# A nanobody interface with a plasmid stabilization protein

The target was a plasmid stabilization system protein from Methanomicrobiaceae.

Target sequence: MAFRLSYSSSARHALKKIPREISLRLVSELKSLAEEKDPAFFLKNLHGFDNPPLYSLRIGRYRAVMSVLDDVMIIHVIEIGHRSSVYRRF

Starting nanobody, numbered sequentially along the chain: QVKLEESGGGLVQAGGSLRLSCAASGSVSSIQSVGWFRQAPGKEREFVADIFSRTGGTYYADSVKGRFTIYRDNYKNTVYLQMNSLKPEDTAVYYCNAELYRTDDEYWGQGTQVTVSS

The predicted pose of the binder on its target:
Amino acid sequence: MAFRLSYSSSARHALKKIPREISLRLVSELKSLAEEKDPAFFLKNLHGFDNPPLYSLRIGRYRAVMSVLDDVMIIHVIEIGHRSSVYRRF
Amino acid sequence: QVKLEESGGGLVQAGGSLRLSCAASGSVSSIQSVGWFRQAPGKEREFVADIFSRTGGTYYADSVKGRFTIYRDNYKNTVYLQMNSLKPEDTAVYYCNAELYRTDDEYWGQGTQVTVSS
């Protein structure tokens, strides 16, 4: 079964603020990833996060941070910048 | 471990073209995406283009869209950046970067200089 793709309130707000072409491409990549048997296999694993494990996907200057559990991909944060500021939220 | 080696930089007149290459070796099957970034003197490194291994999807910075094309030759494990209609503003050191599946490590090439004269 495909994974359900869910966006946090923060992620939804970010998608409205970033350039439209980037948000459309990010959503397209995430939807495609949700069709995989094991999406986490195709994601960057973020060091220091094991409960739950966190993953990321980079598009340009933007990084989406997510969890992959129980047939749901939850997109927690999308932002510009280095990974350390994103990690501090978790 | 992945090693990235850039080539193809040089001096070119405005309106000209160059093709950059990013040859990957090592654990190349682990590469999620390859991106090109550039850095002009005194400026922050900026995104240029990327390509995803799984989907072949490509993304471009607005400043290069329509002029630059990123593409991959999987047989050679090489990602190319075709740069057309070059402008003096494109002058920078160009770096390739690899994001990998299932690790927090990142890999960068050494950089290749592109200089566009008016």

Nothing was measured in a laboratory: all structures were predicted, and each effect was judged by how the prediction model rated the interface.

## The face toward target R58 and G60

The first variant combined D50F and T58N in the binder's CDR2, and it ranked lower than the starting design, which remained the reference. Binder D50 had hydrogen-bonded to the backbone of target G60, whereas F50 lay against target R25 in a shifted pose. Binder position 58 gave up only a marginal contact. Losing the polar anchor may explain the result, but the two changes were not separated.

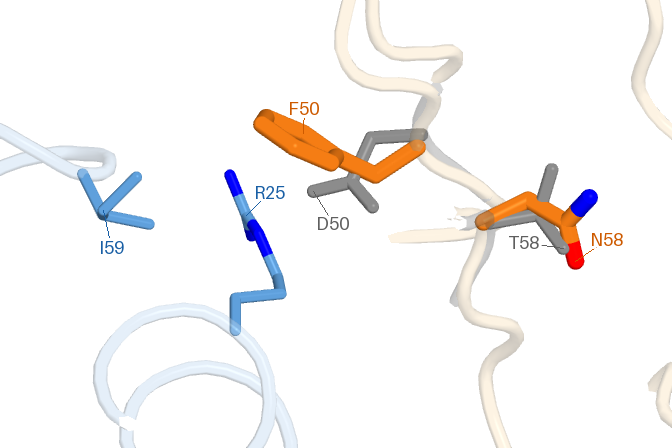
D50F and T58N near target R25 and I59, with the old binder laid onto the new pose, old side chains in gray, new ones in orange and target residues in blue. The close-ups each come from a single predicted structure, whose polar contacts are dashed; a bond that most other predictions lack is treated as absent in the text.

With L100R in CDR3, predicted affinity was essentially unchanged. Leucine and arginine both merely grazed target K44, which suggests that this side chain was too peripheral for the added charge to matter.

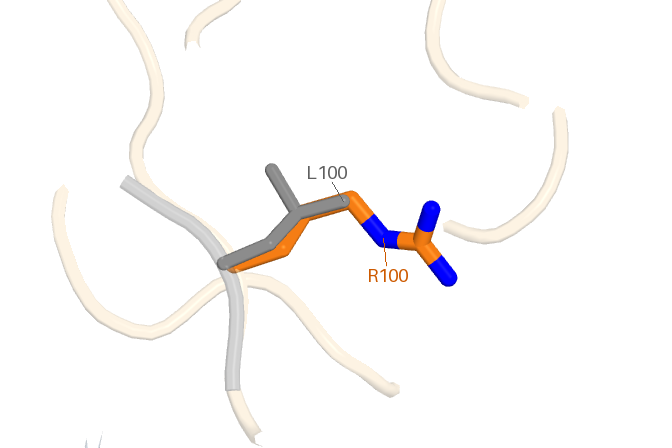
L100R, with no target residue close enough to be drawn.

S33N in CDR1 was paired with L100Q, and the modelled interface improved. Binder S33 had scarcely reached target R58, but the longer N33 hydrogen-bonded to its backbone. Binder D50 also gained a salt bridge to that arginine, and binder Q32 settled against target L57. Binder Q100 stayed peripheral, so the contacts point toward S33N without isolating it. Both changes entered the reference.

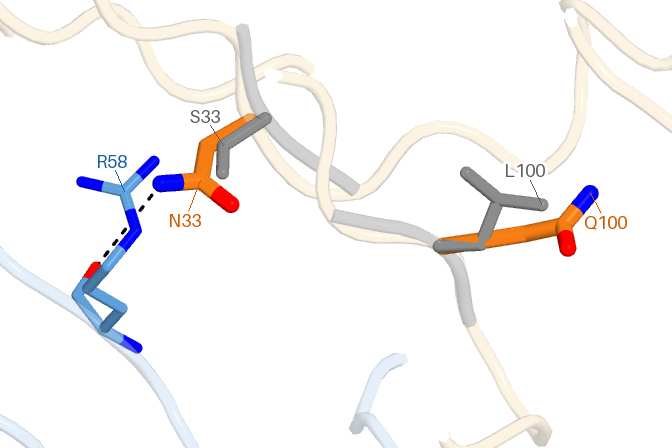
S33N and L100Q, shown with target R58.

A variant carrying Y59N and N97D ranked about level with the new reference. Like the tyrosine before it, binder N59 rested on target I22 and I59. Binder N97 had hydrogen-bonded to target R58, and D97 formed a salt bridge with it, while the bridge from binder D50 disappeared. One acidic partner may simply have replaced another.

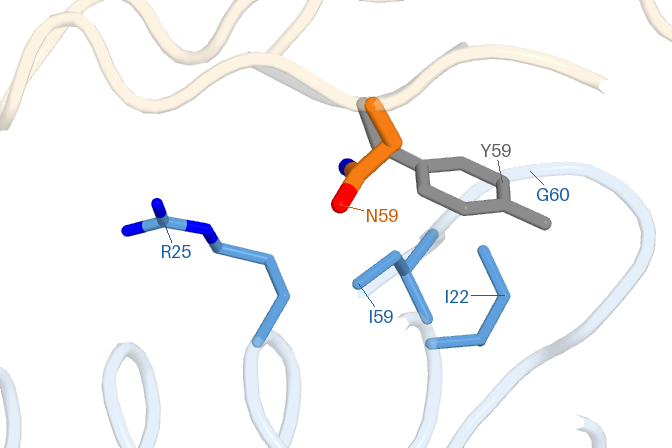
Y59N among target I22, R25, I59 and G60.

## CDR2 and the target helix

When R54K and G57I were introduced together, predicted affinity was far lower. Binder R54 had stretched across target S32, L33, E36 and F42, with hydrogen bonds to S32 and the E29 backbone and a salt bridge to E36. Binder G57 had only skimmed the helix. The variant could not be placed confidently, so its contacts cannot be interpreted. Lysine lacks arginine's broad hydrogen-bonding head, and isoleucine restricts a backbone that glycine leaves flexible; either could have contributed.

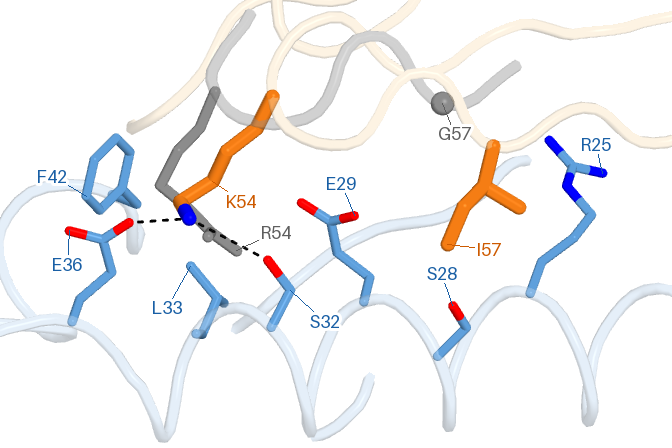
R54K and G57I, shown with target R25, S28, E29, S32, L33, E36 and F42.

R54A alone ranked far lower as well, and again no reliable binding pose emerged. A methyl group can neither reach the target's S32 and E36 as arginine had nor cover its L33 and F42. This single change suggested that binder R54 anchored the complex through a combination of packing and polar bonds.

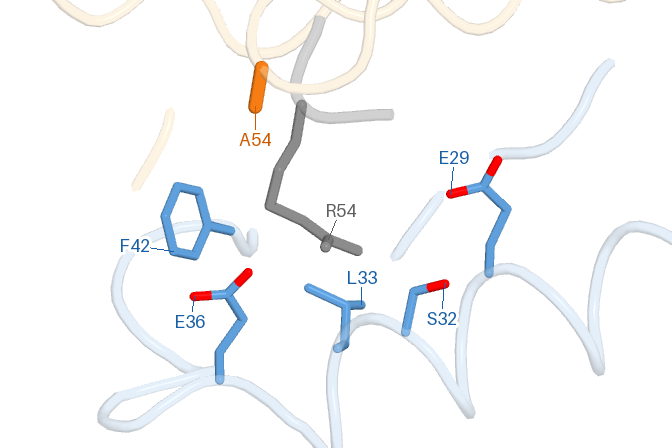
R54A beside target E29, S32, L33, E36 and F42.

Y59D left predicted affinity about where it had been. The binder's tyrosine had lain against target I22, I59 and G60, and the aspartate instead formed a salt bridge with target R25. Elsewhere, binder E106 paired with target R83, while binder N33 and D50 lost their hydrogen bonds to the target backbone. Gains and losses apparently balanced, and the reference stood.

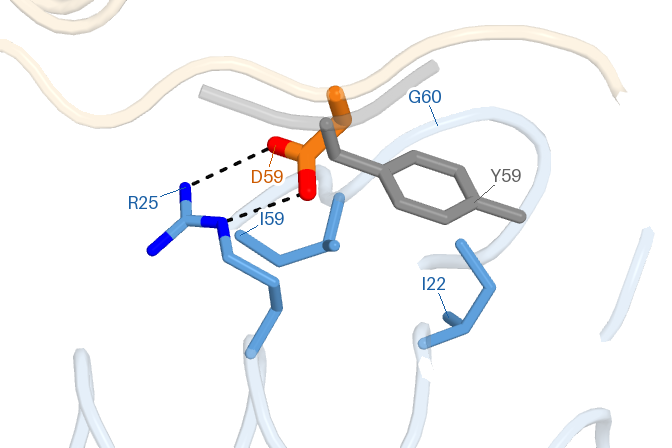
Y59D near target I22, R25, I59 and G60.

## CDR1 and CDR3 along the target strands

The change Y101Q in CDR3 gave a higher predicted affinity. Glutamine kept the tyrosine's contact with target F42, and the differences appeared nearby: binder Q32 hydrogen-bonded to the backbone of target S56, and binder D104 paired backbone to backbone with target N45. The slimmer, more flexible side chain may have let both loops settle against the strands. The reference now included Y101Q.

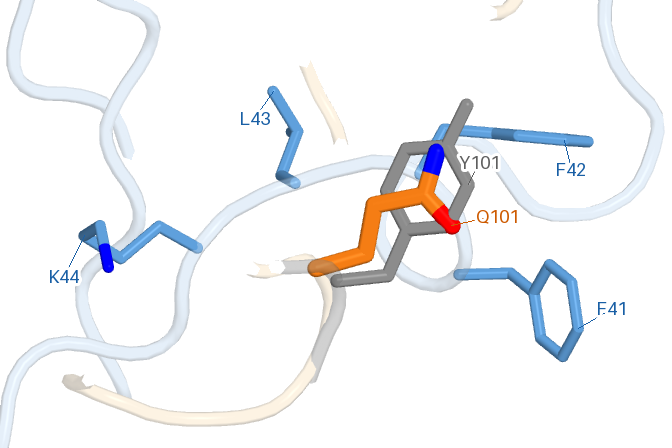
Y101Q alongside target F41, F42, L43 and K44.

With N33W, the modelled interface deteriorated sharply. Tryptophan leaned on target R58 but did not reproduce the asparagine's hydrogen bond to its backbone. The salt bridge from binder D50 to that arginine vanished too, as did the contact of binder Q32 with target L57 and the pairing of binder D104 with target N45. Such scattered losses suggest that the ring was too bulky for this site.

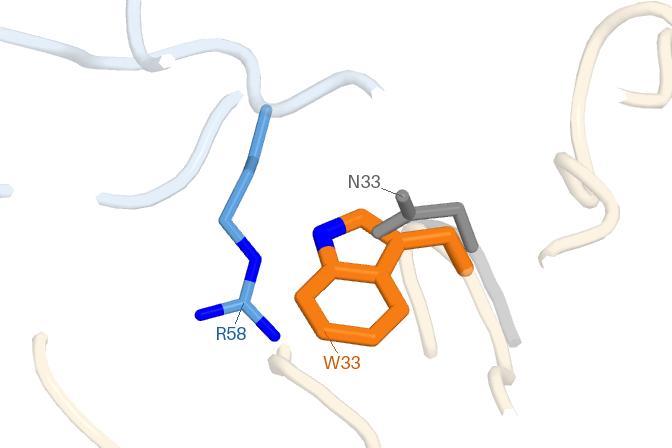
N33W next to target R58.

T55E and D104N, made together, ranked far below the reference. Binder T55 had hydrogen-bonded to target E29, whereas E55 bonded to target S32 and brought negative charge to an already acidic helix face. Binder N104 still touched target H47, but lacked the aspartate's salt bridge to target R83 and its backbone pairing with target N45. Both changes plausibly worsened the charge match, and their shares are unknown.

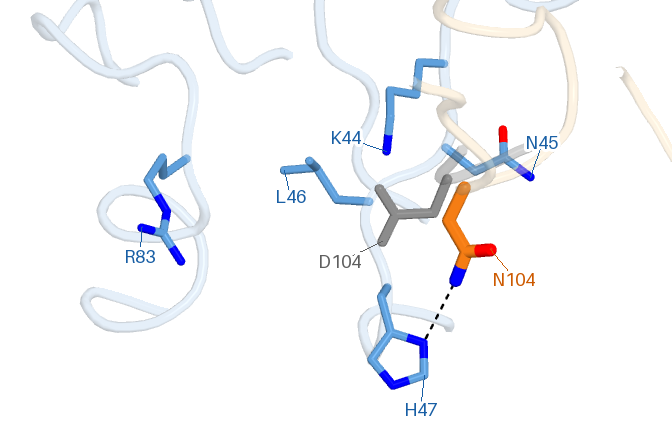
D104N among target K44, N45, L46, H47 and R83.

The modelled interface was no better or worse after T103K. Binder T103 had paired its backbone with that of target N45, while lysine made only glancing contact with target K44 and N45. Binder Q32 gained a hydrogen bond to the backbone of target R58, perhaps in compensation. The reference kept threonine.

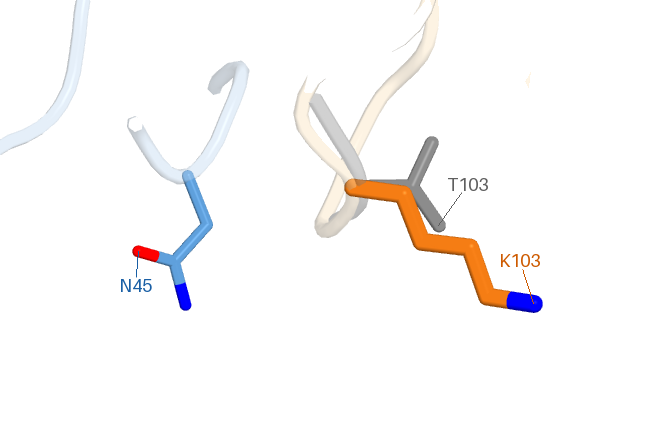
T103K beside target N45.

For D104Y, predicted affinity was much lower. The aspartate had sat against target N45, L46 and H47 and bridged to target R83. Tyrosine lay on target K44 and R58 instead, the binder shifted, and binder Q32 lost its hold on target F42, S56 and L57. A large neutral ring seemed unable to take over the small acid's place.

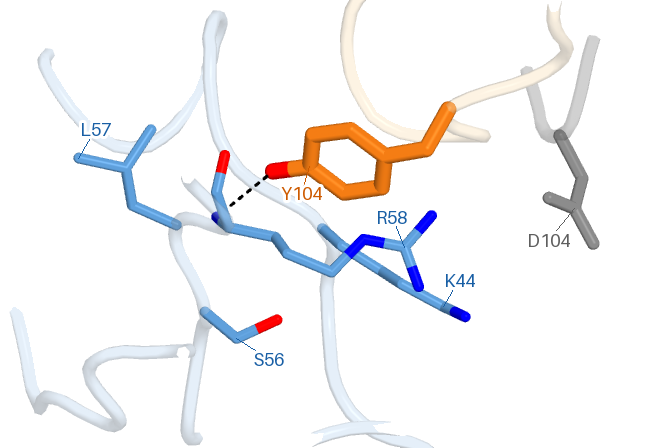
D104Y with target K44, S56, L57 and R58, the old binder laid onto the new pose.

The neighbouring change D105Y made no appreciable difference to the ranking and was not retained. A hydrogen bond from the backbone of binder D105 to target K44 gave way to a faint contact. Binder D104 lost its links to target N45 and L46 and switched its hydrogen bond from the backbone of target H47 to the side chain, so this stretch apparently tolerated some rearrangement.

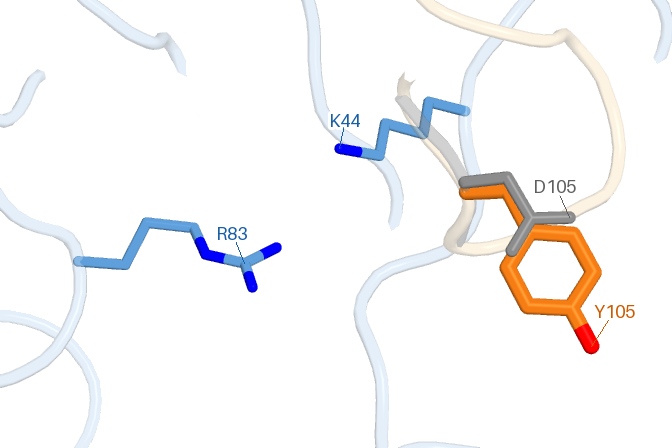
D105Y near target K44 and R83.

## The surface around target E29, F42 and L57

Q32W and Y59W came as a pair, and the modelled interface deteriorated greatly. Binder Q32 had hydrogen-bonded to the backbones of target F42 and S56; W32 replaced those bonds with packing against target E29, L33, F42 and L57. Binder W59 kept target R25 but left target I22 and I59. The pose moved, pulling binder N33 and F37 off target R58. Added bulk probably displaced the binder, though neither tryptophan was tested alone.

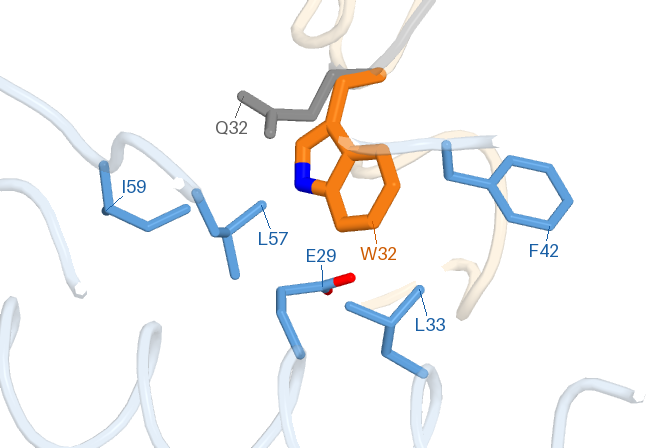
Q32W with target E29, L33, F42, L57 and I59, the old binder laid onto the new pose.

F52L in CDR2 ranked far higher and became part of the reference. Phenylalanine had touched target E29, L57, R58 and I59, of which leucine kept only E29 and I59. Meanwhile, binder N33 gained packing and a hydrogen bond with the side chain of target R58, and binder Q32 bonded to its backbone. Binder D62 also no longer sat near the like charge of target E21. The smaller hydrophobic residue may have made room for CDR1 to engage the strand.

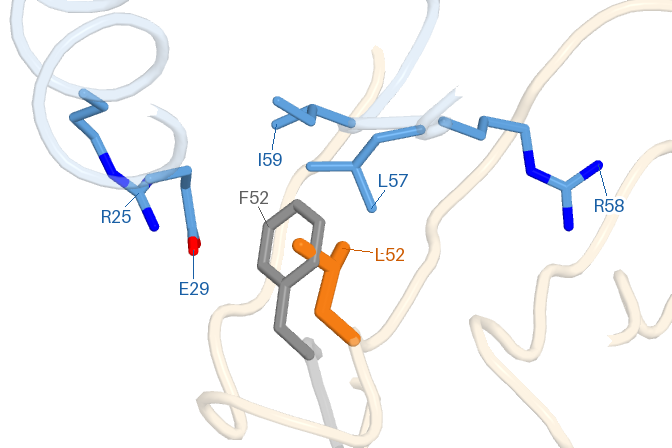
F52L among target R25, E29, L57, R58 and I59.

Predicted affinity was lower with R54M. Methionine preserved the arginine's packing on target S32, L33, E36 and F42, but lost its hydrogen bonds and the salt bridge to target E36. A long side chain thus seemed to do part of the job, with the charged head supplying the rest. The penalty was milder than for alanine, although that change had been made in an earlier reference.

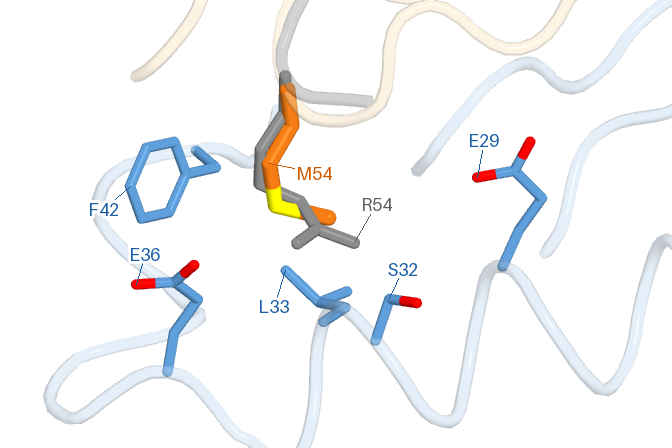
R54M against target E29, S32, L33, E36 and F42.

The Q32G variant ranked below the reference. Glutamine had hydrogen-bonded to the backbones of target F42, S56 and R58 and rested on target L57, whereas glycine made no lasting contact. Binder N33 also lost its grip on the side chain of target R58, suggesting that the glutamine had helped to position its neighbour.

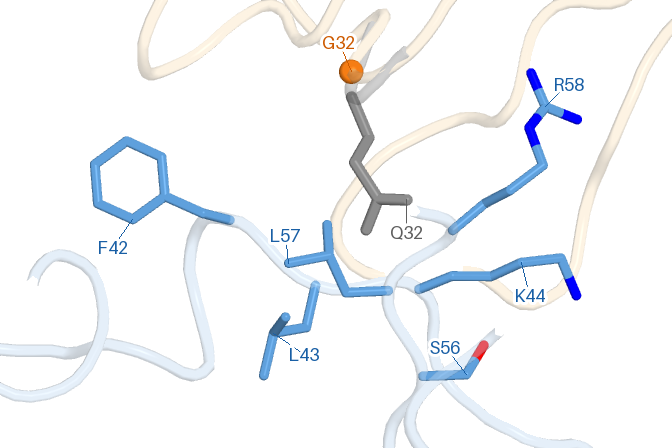
Q32G near target F42, L43, K44, S56, L57 and R58.

## The interface as a whole

The best design carried S33N, F52L, L100Q and Y101Q. It ranked far higher than the starting nanobody, and its interface was predicted with confidence.

Final sequence: QVKLEESGGGLVQAGGSLRLSCAASGSVSSIQNVGWFRQAPGKEREFVADILSRTGGTYYADSVKGRFTIYRDNYKNTVYLQMNSLKPEDTAVYYCNAEQQRTDDEYWGQGTQVTVSS

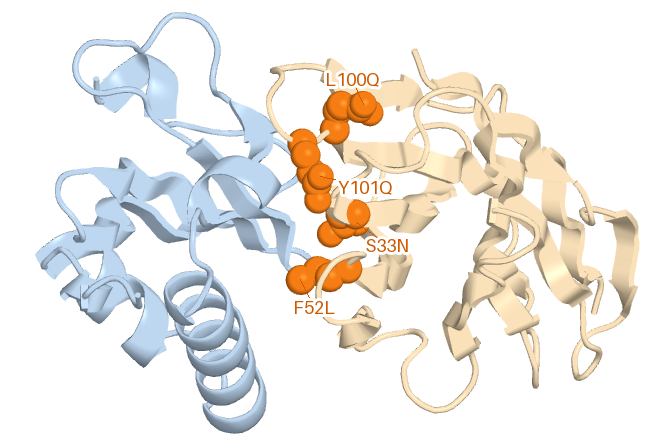
The final complex, with the target in pale blue, the binder in pale orange and the side chains that differ from the start as orange spheres.

The predictions favored a binder that surrounded target R58 with complementary groups: acids at D50 and E99, amides at N33 and N97, and the ring of F37. Beside these, binder Q32 offered an amide long enough to reach the target's backbone. On the helix, arginine was preferred at binder position 54, where it combined packing with bonds to target S32 and E36, while binder T55 met target E29. At the other edge, the CDR3 backbone paired with target L43 and N45, and a small acid suited binder position 104.

Moderate size was favored over aromatic bulk, with leucine at binder position 52 and glutamine at 101. Binder positions 59, 100, 103 and 105 tolerated the single changes tried. The predictions argued against large rings at binder positions 33 and 104, and against stripping the polar groups from binder Q32 or R54. Less certainly, because the evidence came from paired changes, they also disfavored rings at binder positions 32 and 50 and an acid at 55.